User: The target is the tRNA threonylcarbamoyladenosine biosynthesis protein TsaE from Rhodocyclales.

Target sequence: MRTFLPDEQSTLDAGSAIANLIRGAALFRPPGFQIRLVGDLGAGKTTLVRGVLRGLGYLGRVKSPTYPLLETYHVDSVTVAHFDLYRLEAPSGFAEAGFEEVFAGEGIRFVEWPDRAGSLLPPADWIVTLQAQPPEGRVLDISGLTTVGCDALAALKL

Starting minibinder: QESSEESAAEAEERRYIRMQIRYLIRQLKRHPDLLPEERQEELQAIRELVERGGGYTMAEVERELQ

Structure prediction before any mutation:
């Protein structure tokens, strides 16, 4: 699936649509659902996560966890983990922190800069790419990588 | 009389907060040459996590940073 997002609000709205899908298809149930976020700095990855969390009813601030690498949210009976691996120096740091455990069982996982963890990440259900589209927009591309991911993508309504 | 019981979800969240704090402590120890601004950002992230109740105190953090 590929769509054009003209501004920040449209990125937040795409996040809200994903939140509706998460609830409607119960994607948080075990084994959980992993979304990898690919794109340059400022491409809208964290804005998309914010849109999802707001769509689930989270009212607090949402910022990328650039220093601790991980932030967790418990909202609408859904556990959401948000990783930003930009500052991860080596995959061994991911393992030393024990972050692999976060991918077990129920929950929704967003991973910014997934390549920094190398092969330590489990297979993703979605890859979401955000790419700047001059002068002011961006292209959102969502690929399903698992049967669950593909089925969820077919049900997504932006 | 019941003692206080922690739910599985609460225990999981505490464990994740401890993972984040331990990661930041290791980063601070491995990079003593951080710019002052970067060091303050990492320390602020630790303080915020401690306030969320991850079972660490700032005194414990300070001891581990030695």
């Amino acid at each position: 699936m590929r769509t054009f997002l003209p501004d920040e609000q449209s990125t937040l709205d795409a996040g809200s649509a994903i939140a509706n899908l998460i609830r409607g298809a119960a994607l948080f149930r075990p084994p959980g659902f992993q979304i990898r976020l690919v794109g340059d700095l400022g491409a809208g990855k964290t804005t998309l996560v914010r849109g999802v969390l707001r769509g689930l009813g989270y009212l607090g601030r949402v910022k990328s966890p650039t220093y601790p690498l991980l932030e967790t949210y418990h909202v609408d009976s859904v556990t959401v983990a948000h990783f930003d691996l930009y500052r991860l120096e080596a995959p061994s740091g991911f393992a030393e922190a024990g972050f692999e455990e976060v991918f077990a069982g129920e929950g929704i996982r967003f991973v910014e800069w997934p390549d920094r963890a190398g092969s330590l990440l489990p297979p993703a259900d979605w890859i979401v790419t955000l790419q700047a589209q001059p002068p002011e927009g961006r292209v959102l591309d969502i690929s399903g990588l698992t049967t669950v991911g593909c089925d969820a993508l077919a049900a997504l309504k932006l | 009389q019941e003692s206080s019981e922690e739910s599985a979800a609460e225990a999981e969240e505490r464990r994740y907060i401890r993972m984040q704090i331990r990661y930041l402590i290791r980063q601070l120890k491995r990079h003593p040459d951080l710019l002052p601004e970067e060091r303050q950002e990492e320390l602020q992230a630790i303080r915020e996590l401690v306030e969320r109740g991850g079972g660490y105190t700032m005194a414990e953090v300070e001891r581990e940073l030695q």

Reply: Every structure and binding outcome here is predicted, and none is measured.

User: The first trial changes the binder with E13L and A45M. Predicted gain, loss or no change?

Reply: Loss. Glu13, in the binder's first helix, only grazes the target's Thr72 and His74, and Ala45, in its second, grazes the target's Pro68. With both changes, no reliable complex emerges, so the contacts cannot say which is responsible.

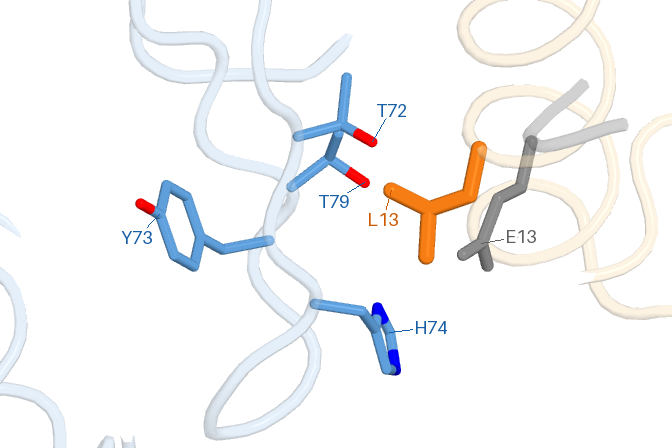
E13L near the target's Thr72, Tyr73, His74 and Thr79, with the old side chain gray, the new one orange and target residues blue. The close-ups each come from a single predicted structure, whose polar contacts are dashed; the text goes by what most predictions agree on, which may be fewer bonds.

User: Does A8P reduce the binder's predicted affinity?

Reply: No, it stays about the same. Neither alanine nor proline at this early position in the first helix keeps steady contact with the target. The parent sequence stays.

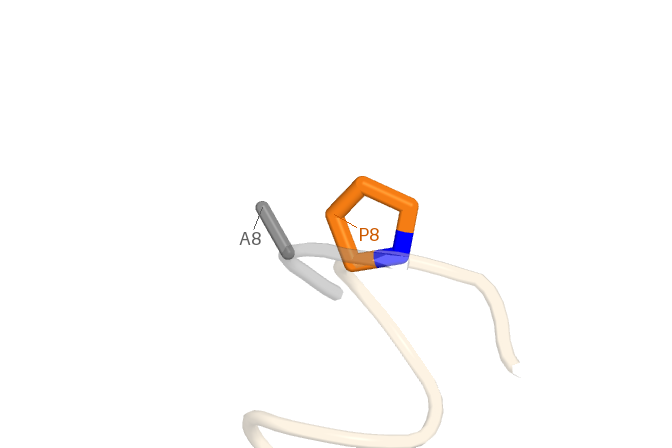
A8P, with no target residue close enough to draw.

User: Is the E12I variant expected to bind worse?

Reply: No, better. The change swaps a negative charge in the first helix for a hydrophobic side chain, but neither holds a steady contact with the target, so the contacts leave the gain unexplained. Ile12 joins the parent sequence.

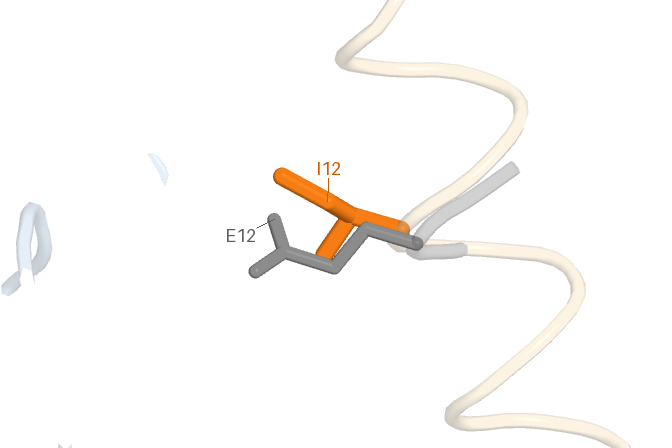
E12I, with no target residue near enough to show.

User: Predicted gain, loss or no change from Q20N?

Reply: Gain. In the first helix, Gln20 rests against the target's Pro68 and Leu70. Asn20 keeps those contacts and adds a hydrogen bond to the Leu70 backbone, suggesting that the shorter side chain places its amide better. The binder's Tyr23 also gains contact with the target's Phe99, and its Glu41 hydrogen-bonds to the target's Tyr67. Asn20 is kept.

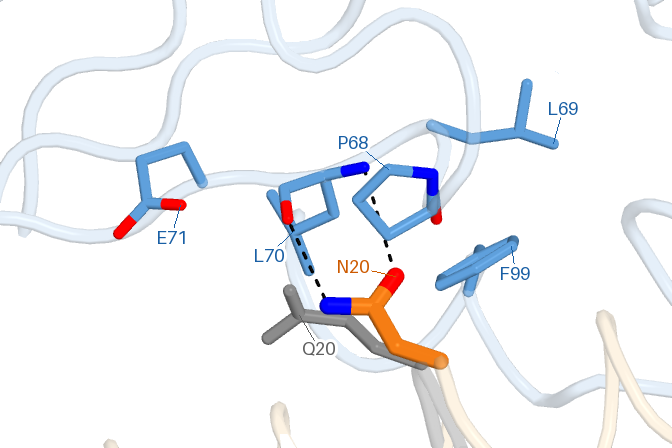
Q20N beside the target's Pro68, Leu69, Leu70, Glu71 and Phe99.

User: Do Y23F and R52K together reduce predicted affinity?

Reply: Yes, they reduce it. Tyr23, in the first helix, lies against the target's hydrophobic Leu69, Leu88 and Phe99; Phe23 does too, and also reaches Gly93 and Ala97. In the second helix, Lys52 preserves Arg52's salt bridge to the target's Glu71. The binder's Leu24 loses the target's Pro68, but neither change can be singled out, and both are dropped.

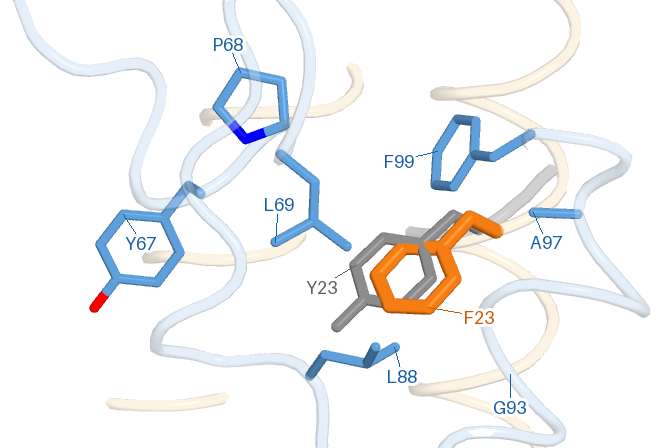
Y23F among target residues including Leu69, Leu88 and Phe99.

User: Is a variant with E13T and L24V expected to bind worse?

Reply: Yes, worse. In the parent sequence, Glu13 brushes the target's Thr72 and His74, and Leu24 sits against its Pro68. The variant has no dependable placement on the target. Both new residues branch close to the backbone, which tends to disfavor a helix, and valine may fall short of Pro68, but either change could be the cause.

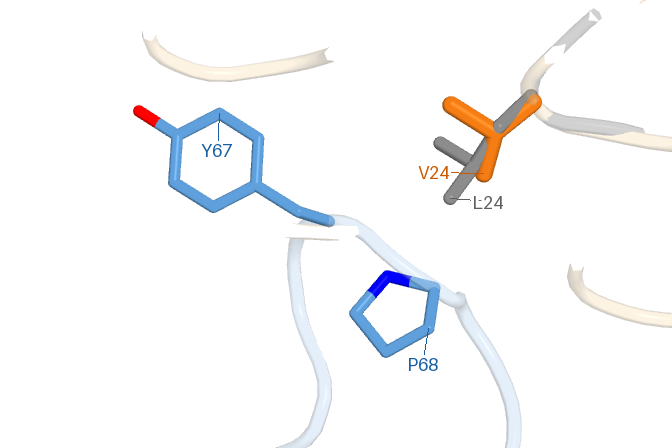
L24V next to the target's Tyr67 and Pro68.

User: What about E13Y with R15E: predicted gain, loss or no change?

Reply: A large loss. Arg15, in the first helix, forms a salt bridge with the target's Glu101, while Glu13 makes only glancing contact. The variant yields no convincing complex. Putting a negative charge opposite Glu101 plausibly causes repulsion, though the bulky Tyr13 may contribute.

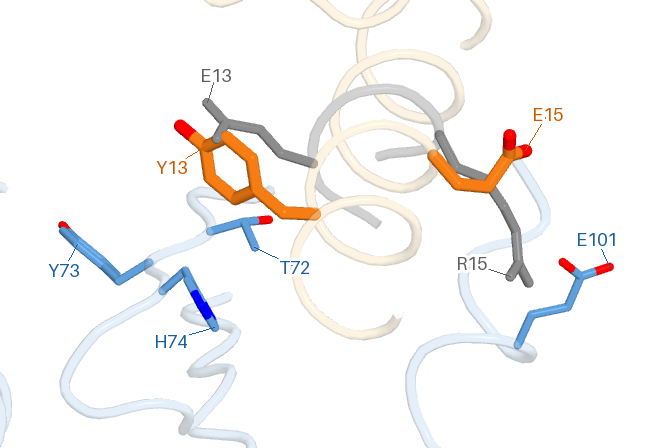
E13Y and R15E with the target's Thr72, Tyr73, His74 and Glu101.

User: Does E42V lower the predicted affinity?

Reply: Yes, sharply. Glu42, in the second helix, leans on the target's Tyr67, and with valine there the binder's placement becomes uncertain. The short, branched side chain may fail to reach that ring or may unsettle the helix.

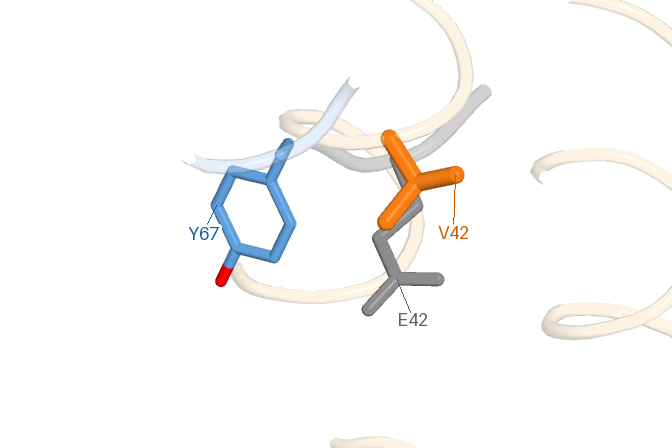
E42V beside the target's Tyr67.

User: Is the variant with A9S and E13L predicted to bind worse?

Reply: Yes, worse. Ser9 keeps Ala9's contact with the target's His74, and Leu13 settles more fully against Thr72 and His74 than Glu13 does. Elsewhere, the binder's Ala45 gains the target's Pro68, and its Arg52 bonds to the Thr72 backbone. However, the binder's Tyr16, His31 and Glu41 lose interactions with the target's Leu70, Glu89 and Tyr67, respectively. Closer local packing may come at a cost across the interface, so the parent sequence stays.

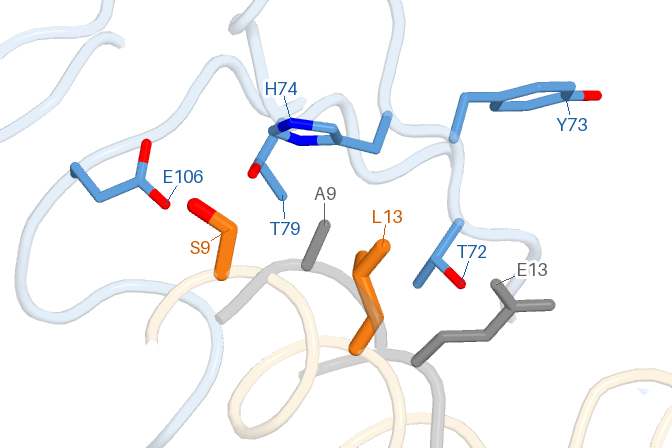
A9S and E13L near target residues including Thr72, His74 and Thr79.

User: Gain, loss or no change in the prediction for Y23N?

Reply: A large loss. Tyr23 covers the target's Leu69, Leu88 and Phe99, and with Asn23 no trustworthy complex forms. A small polar side chain probably cannot replace a ring on this hydrophobic patch.

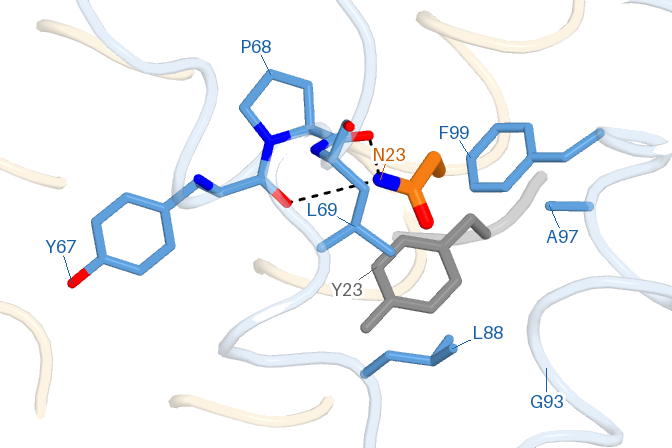
Y23N facing target residues including Leu69, Leu88 and Phe99.

User: Do M19L and H31R reduce the expected affinity?

Reply: No, they raise it. Leu19, in the first helix, touches the target's Gly98, Phe99 and Glu101, just as Met19 does. In the binder's loop, His31's hydrogen bond to the target's Glu89 becomes a salt bridge from Arg31. That charge pairing is a plausible source of the gain, though the trial does not separate it from leucine's effect. Both changes enter the parent sequence.

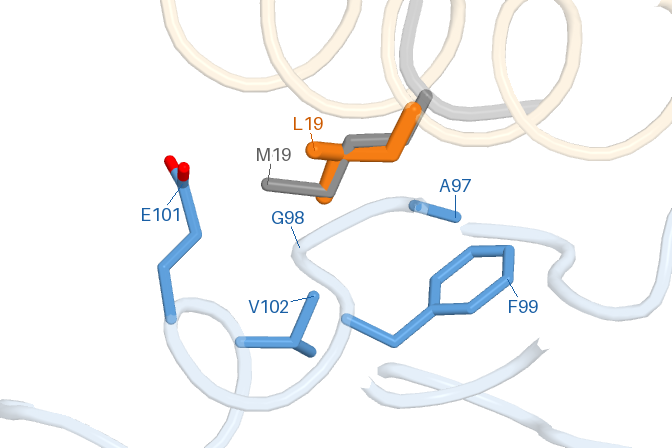
M19L against target residues including Gly98, Phe99 and Glu101.

User: Is a variant with Y16T and E42Y expected to bind worse?

Reply: No, far better. In the first helix, Tyr16 contacts the target's Leu70, Thr72 and Val102; Thr16 gives up Val102 but adds a hydrogen bond to Thr72. Tyr42 takes over Glu42's contact with the target's Tyr67, putting ring against ring.

The binder's Ile12 now gains the target's Thr72 and Thr79, perhaps because the smaller Thr16 lets the helix approach. The gain comes despite the binder's Glu13 nearing the target's like-charged Glu71, and its Glu41 losing the hydrogen bond to Tyr67. Both changes are carried forward and share the credit.

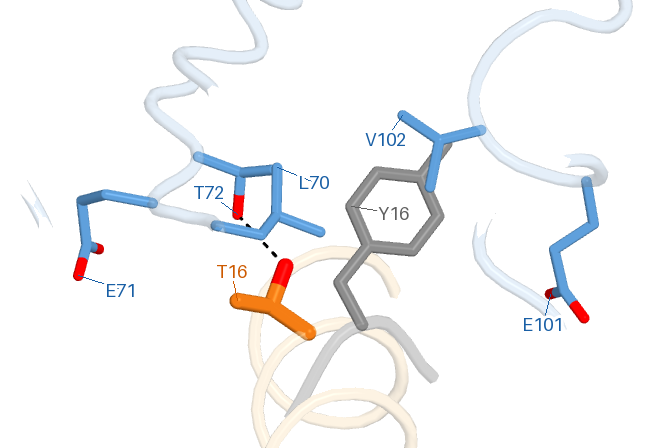
Y16T near target residues including Leu70, Thr72 and Val102.

User: Predicted gain, loss or no change from R26K?

Reply: Essentially no change. Arginine and lysine at this first-helix position both lie against the target's Glu96 and carry the same charge. The parent sequence keeps Arg26.

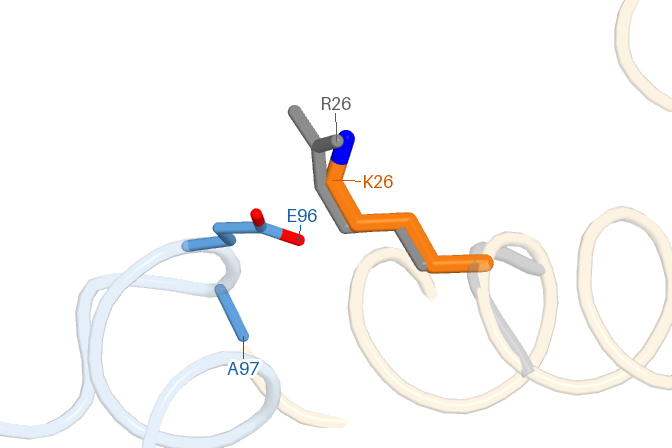
R26K beside the target's Glu96 and Ala97.

User: Do A8P and R26N reduce predicted affinity?

Reply: No, they leave it about as is. Pro8, like Ala8, just skims the target's His74. Asn26 only brushes the target's Glu96 and Ala97, suggesting that Arg26's fuller contact with Glu96 contributes little. Neither change is kept.

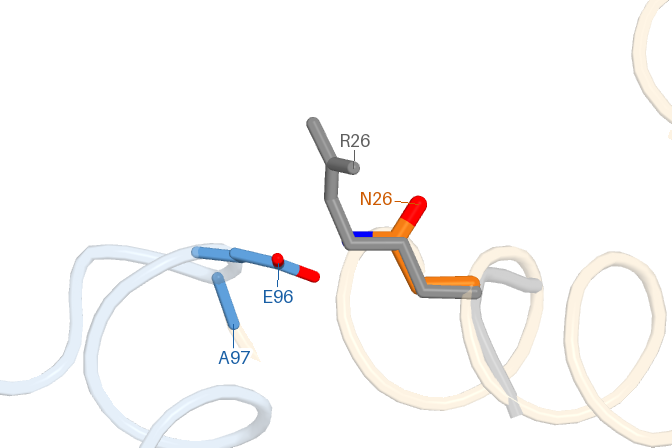
R26N near the target's Glu96 and Ala97.

User: Is the variant with A8P and E41A expected to bind worse?

Reply: No, about equally. Pro8 makes firmer contact with the target's His74 than Ala8 does, and Ala41, in the second helix, still touches the target's Tyr67. Glu41 no longer hydrogen-bonds to that tyrosine in the parent sequence, which may be why its acidic group seems dispensable. The parent sequence stays.

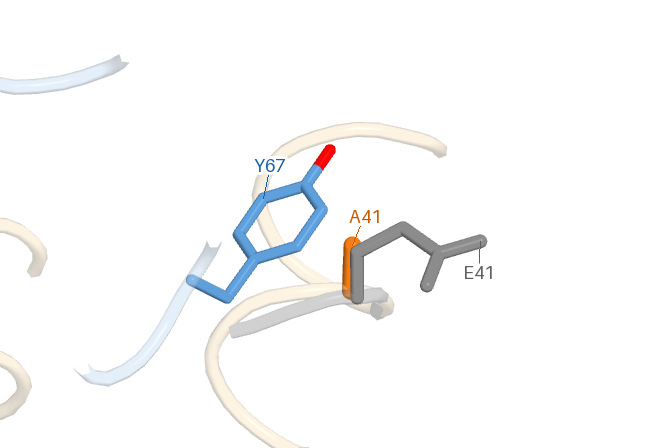
E41A next to the target's Tyr67.

User: Gain, loss or no change predicted for I12R with T16Y?

Reply: Loss. Ile12 nestles against the target's Thr72, His74 and Thr79, whereas Arg12 hydrogen-bonds to Thr79 and forms a salt bridge with Glu106. Tyr16 reaches the target's Val102 but loses Thr16's contact with Leu70 and its hydrogen bond to Thr72. The binder's Arg15 and Tyr23 also lose the target's Val102 and Leu88, respectively, while its Glu13 moves away from Glu71. The new polar bonds apparently do not make up for the snug fit of the smaller pair, and both changes are dropped.

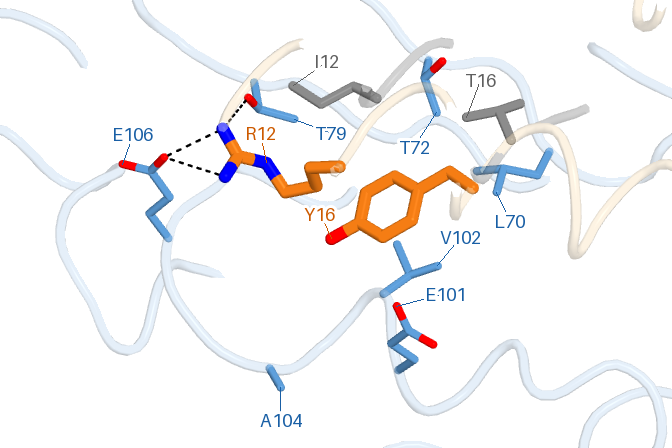
I12R and T16Y with target residues including Leu70, Thr72, Thr79 and Glu106.

User: Do A9E and T16Q reduce the predicted affinity?

Reply: Yes, they reduce it. Glu9 keeps Ala9's contact with the target's His74. Gln16 still touches the target's Leu70 and Thr72 but lacks Thr16's hydrogen bond, and the binder's Arg15 loses the target's Val102. This fits a preference for threonine at position 16, although Glu9 could also be responsible. Neither change is kept.

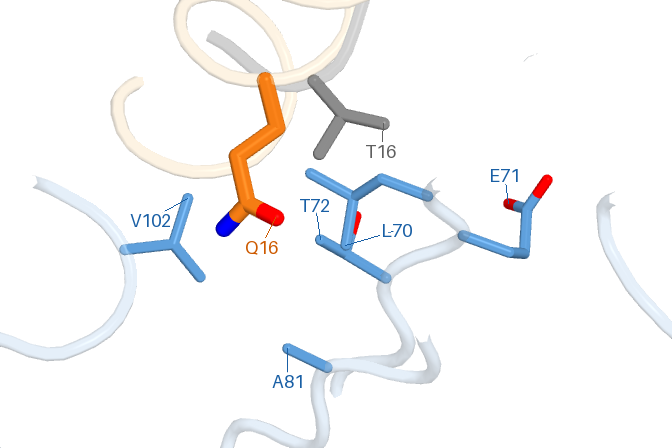
T16Q near target residues including Leu70, Glu71 and Thr72.

User: Which design is best overall, and what does this target want from a binder?

Reply: The best carries E12I, Y16T, M19L, Q20N, H31R and E42Y. It is predicted to bind far better than the starting design, with a confidently modelled interface.

Its sequence is: QESSEESAAEAIERRTIRLNIRYLIRQLKRRPDLLPEERQEYLQAIRELVERGGGYTMAEVERELQ

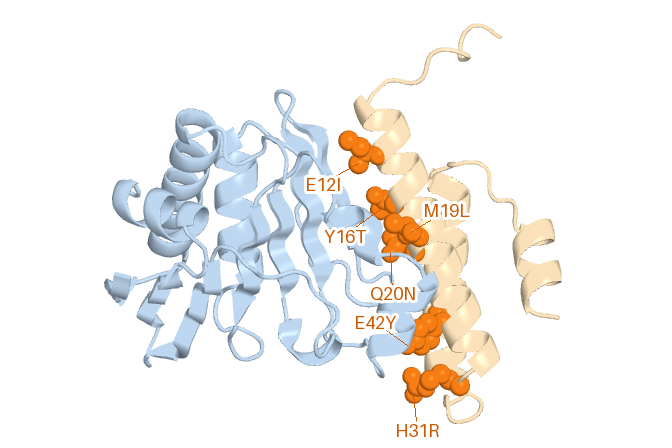
The whole final complex, with the target pale blue, the binder pale orange and the side chains that differ from the start as orange spheres.

The predictions favor a first helix that combines hydrophobic packing with short hydrogen-bonding side chains. The binder's Tyr23 covers the target's Leu69, Leu88 and Phe99, with Leu19 also on Phe99 and Leu24 against Tyr67 and Pro68. Along the target's strand, the binder's Asn20 bonds to the Leu70 backbone, Thr16 bonds to Thr72, and Ile12 rests alongside. From the second helix, Tyr42 meets the target's Tyr67. Of the kept changes, only Ile12 and Asn20 show a gain in isolation.

Around this core, the predictions favor positive charges facing the target's glutamates: the binder's Arg15 and Arg18 at Glu101, Arg30 at Glu96, Arg31 at Glu89 and Arg52 at Glu71. Binder positions 8, 26 and 41 appear tolerant of the changes tried.

The clearest things to avoid are a small polar residue at binder position 23 and valine at 42. Negative charge at 15, larger residues at 16 and replacing Glu13 also look unfavorable, though that evidence comes only from paired changes.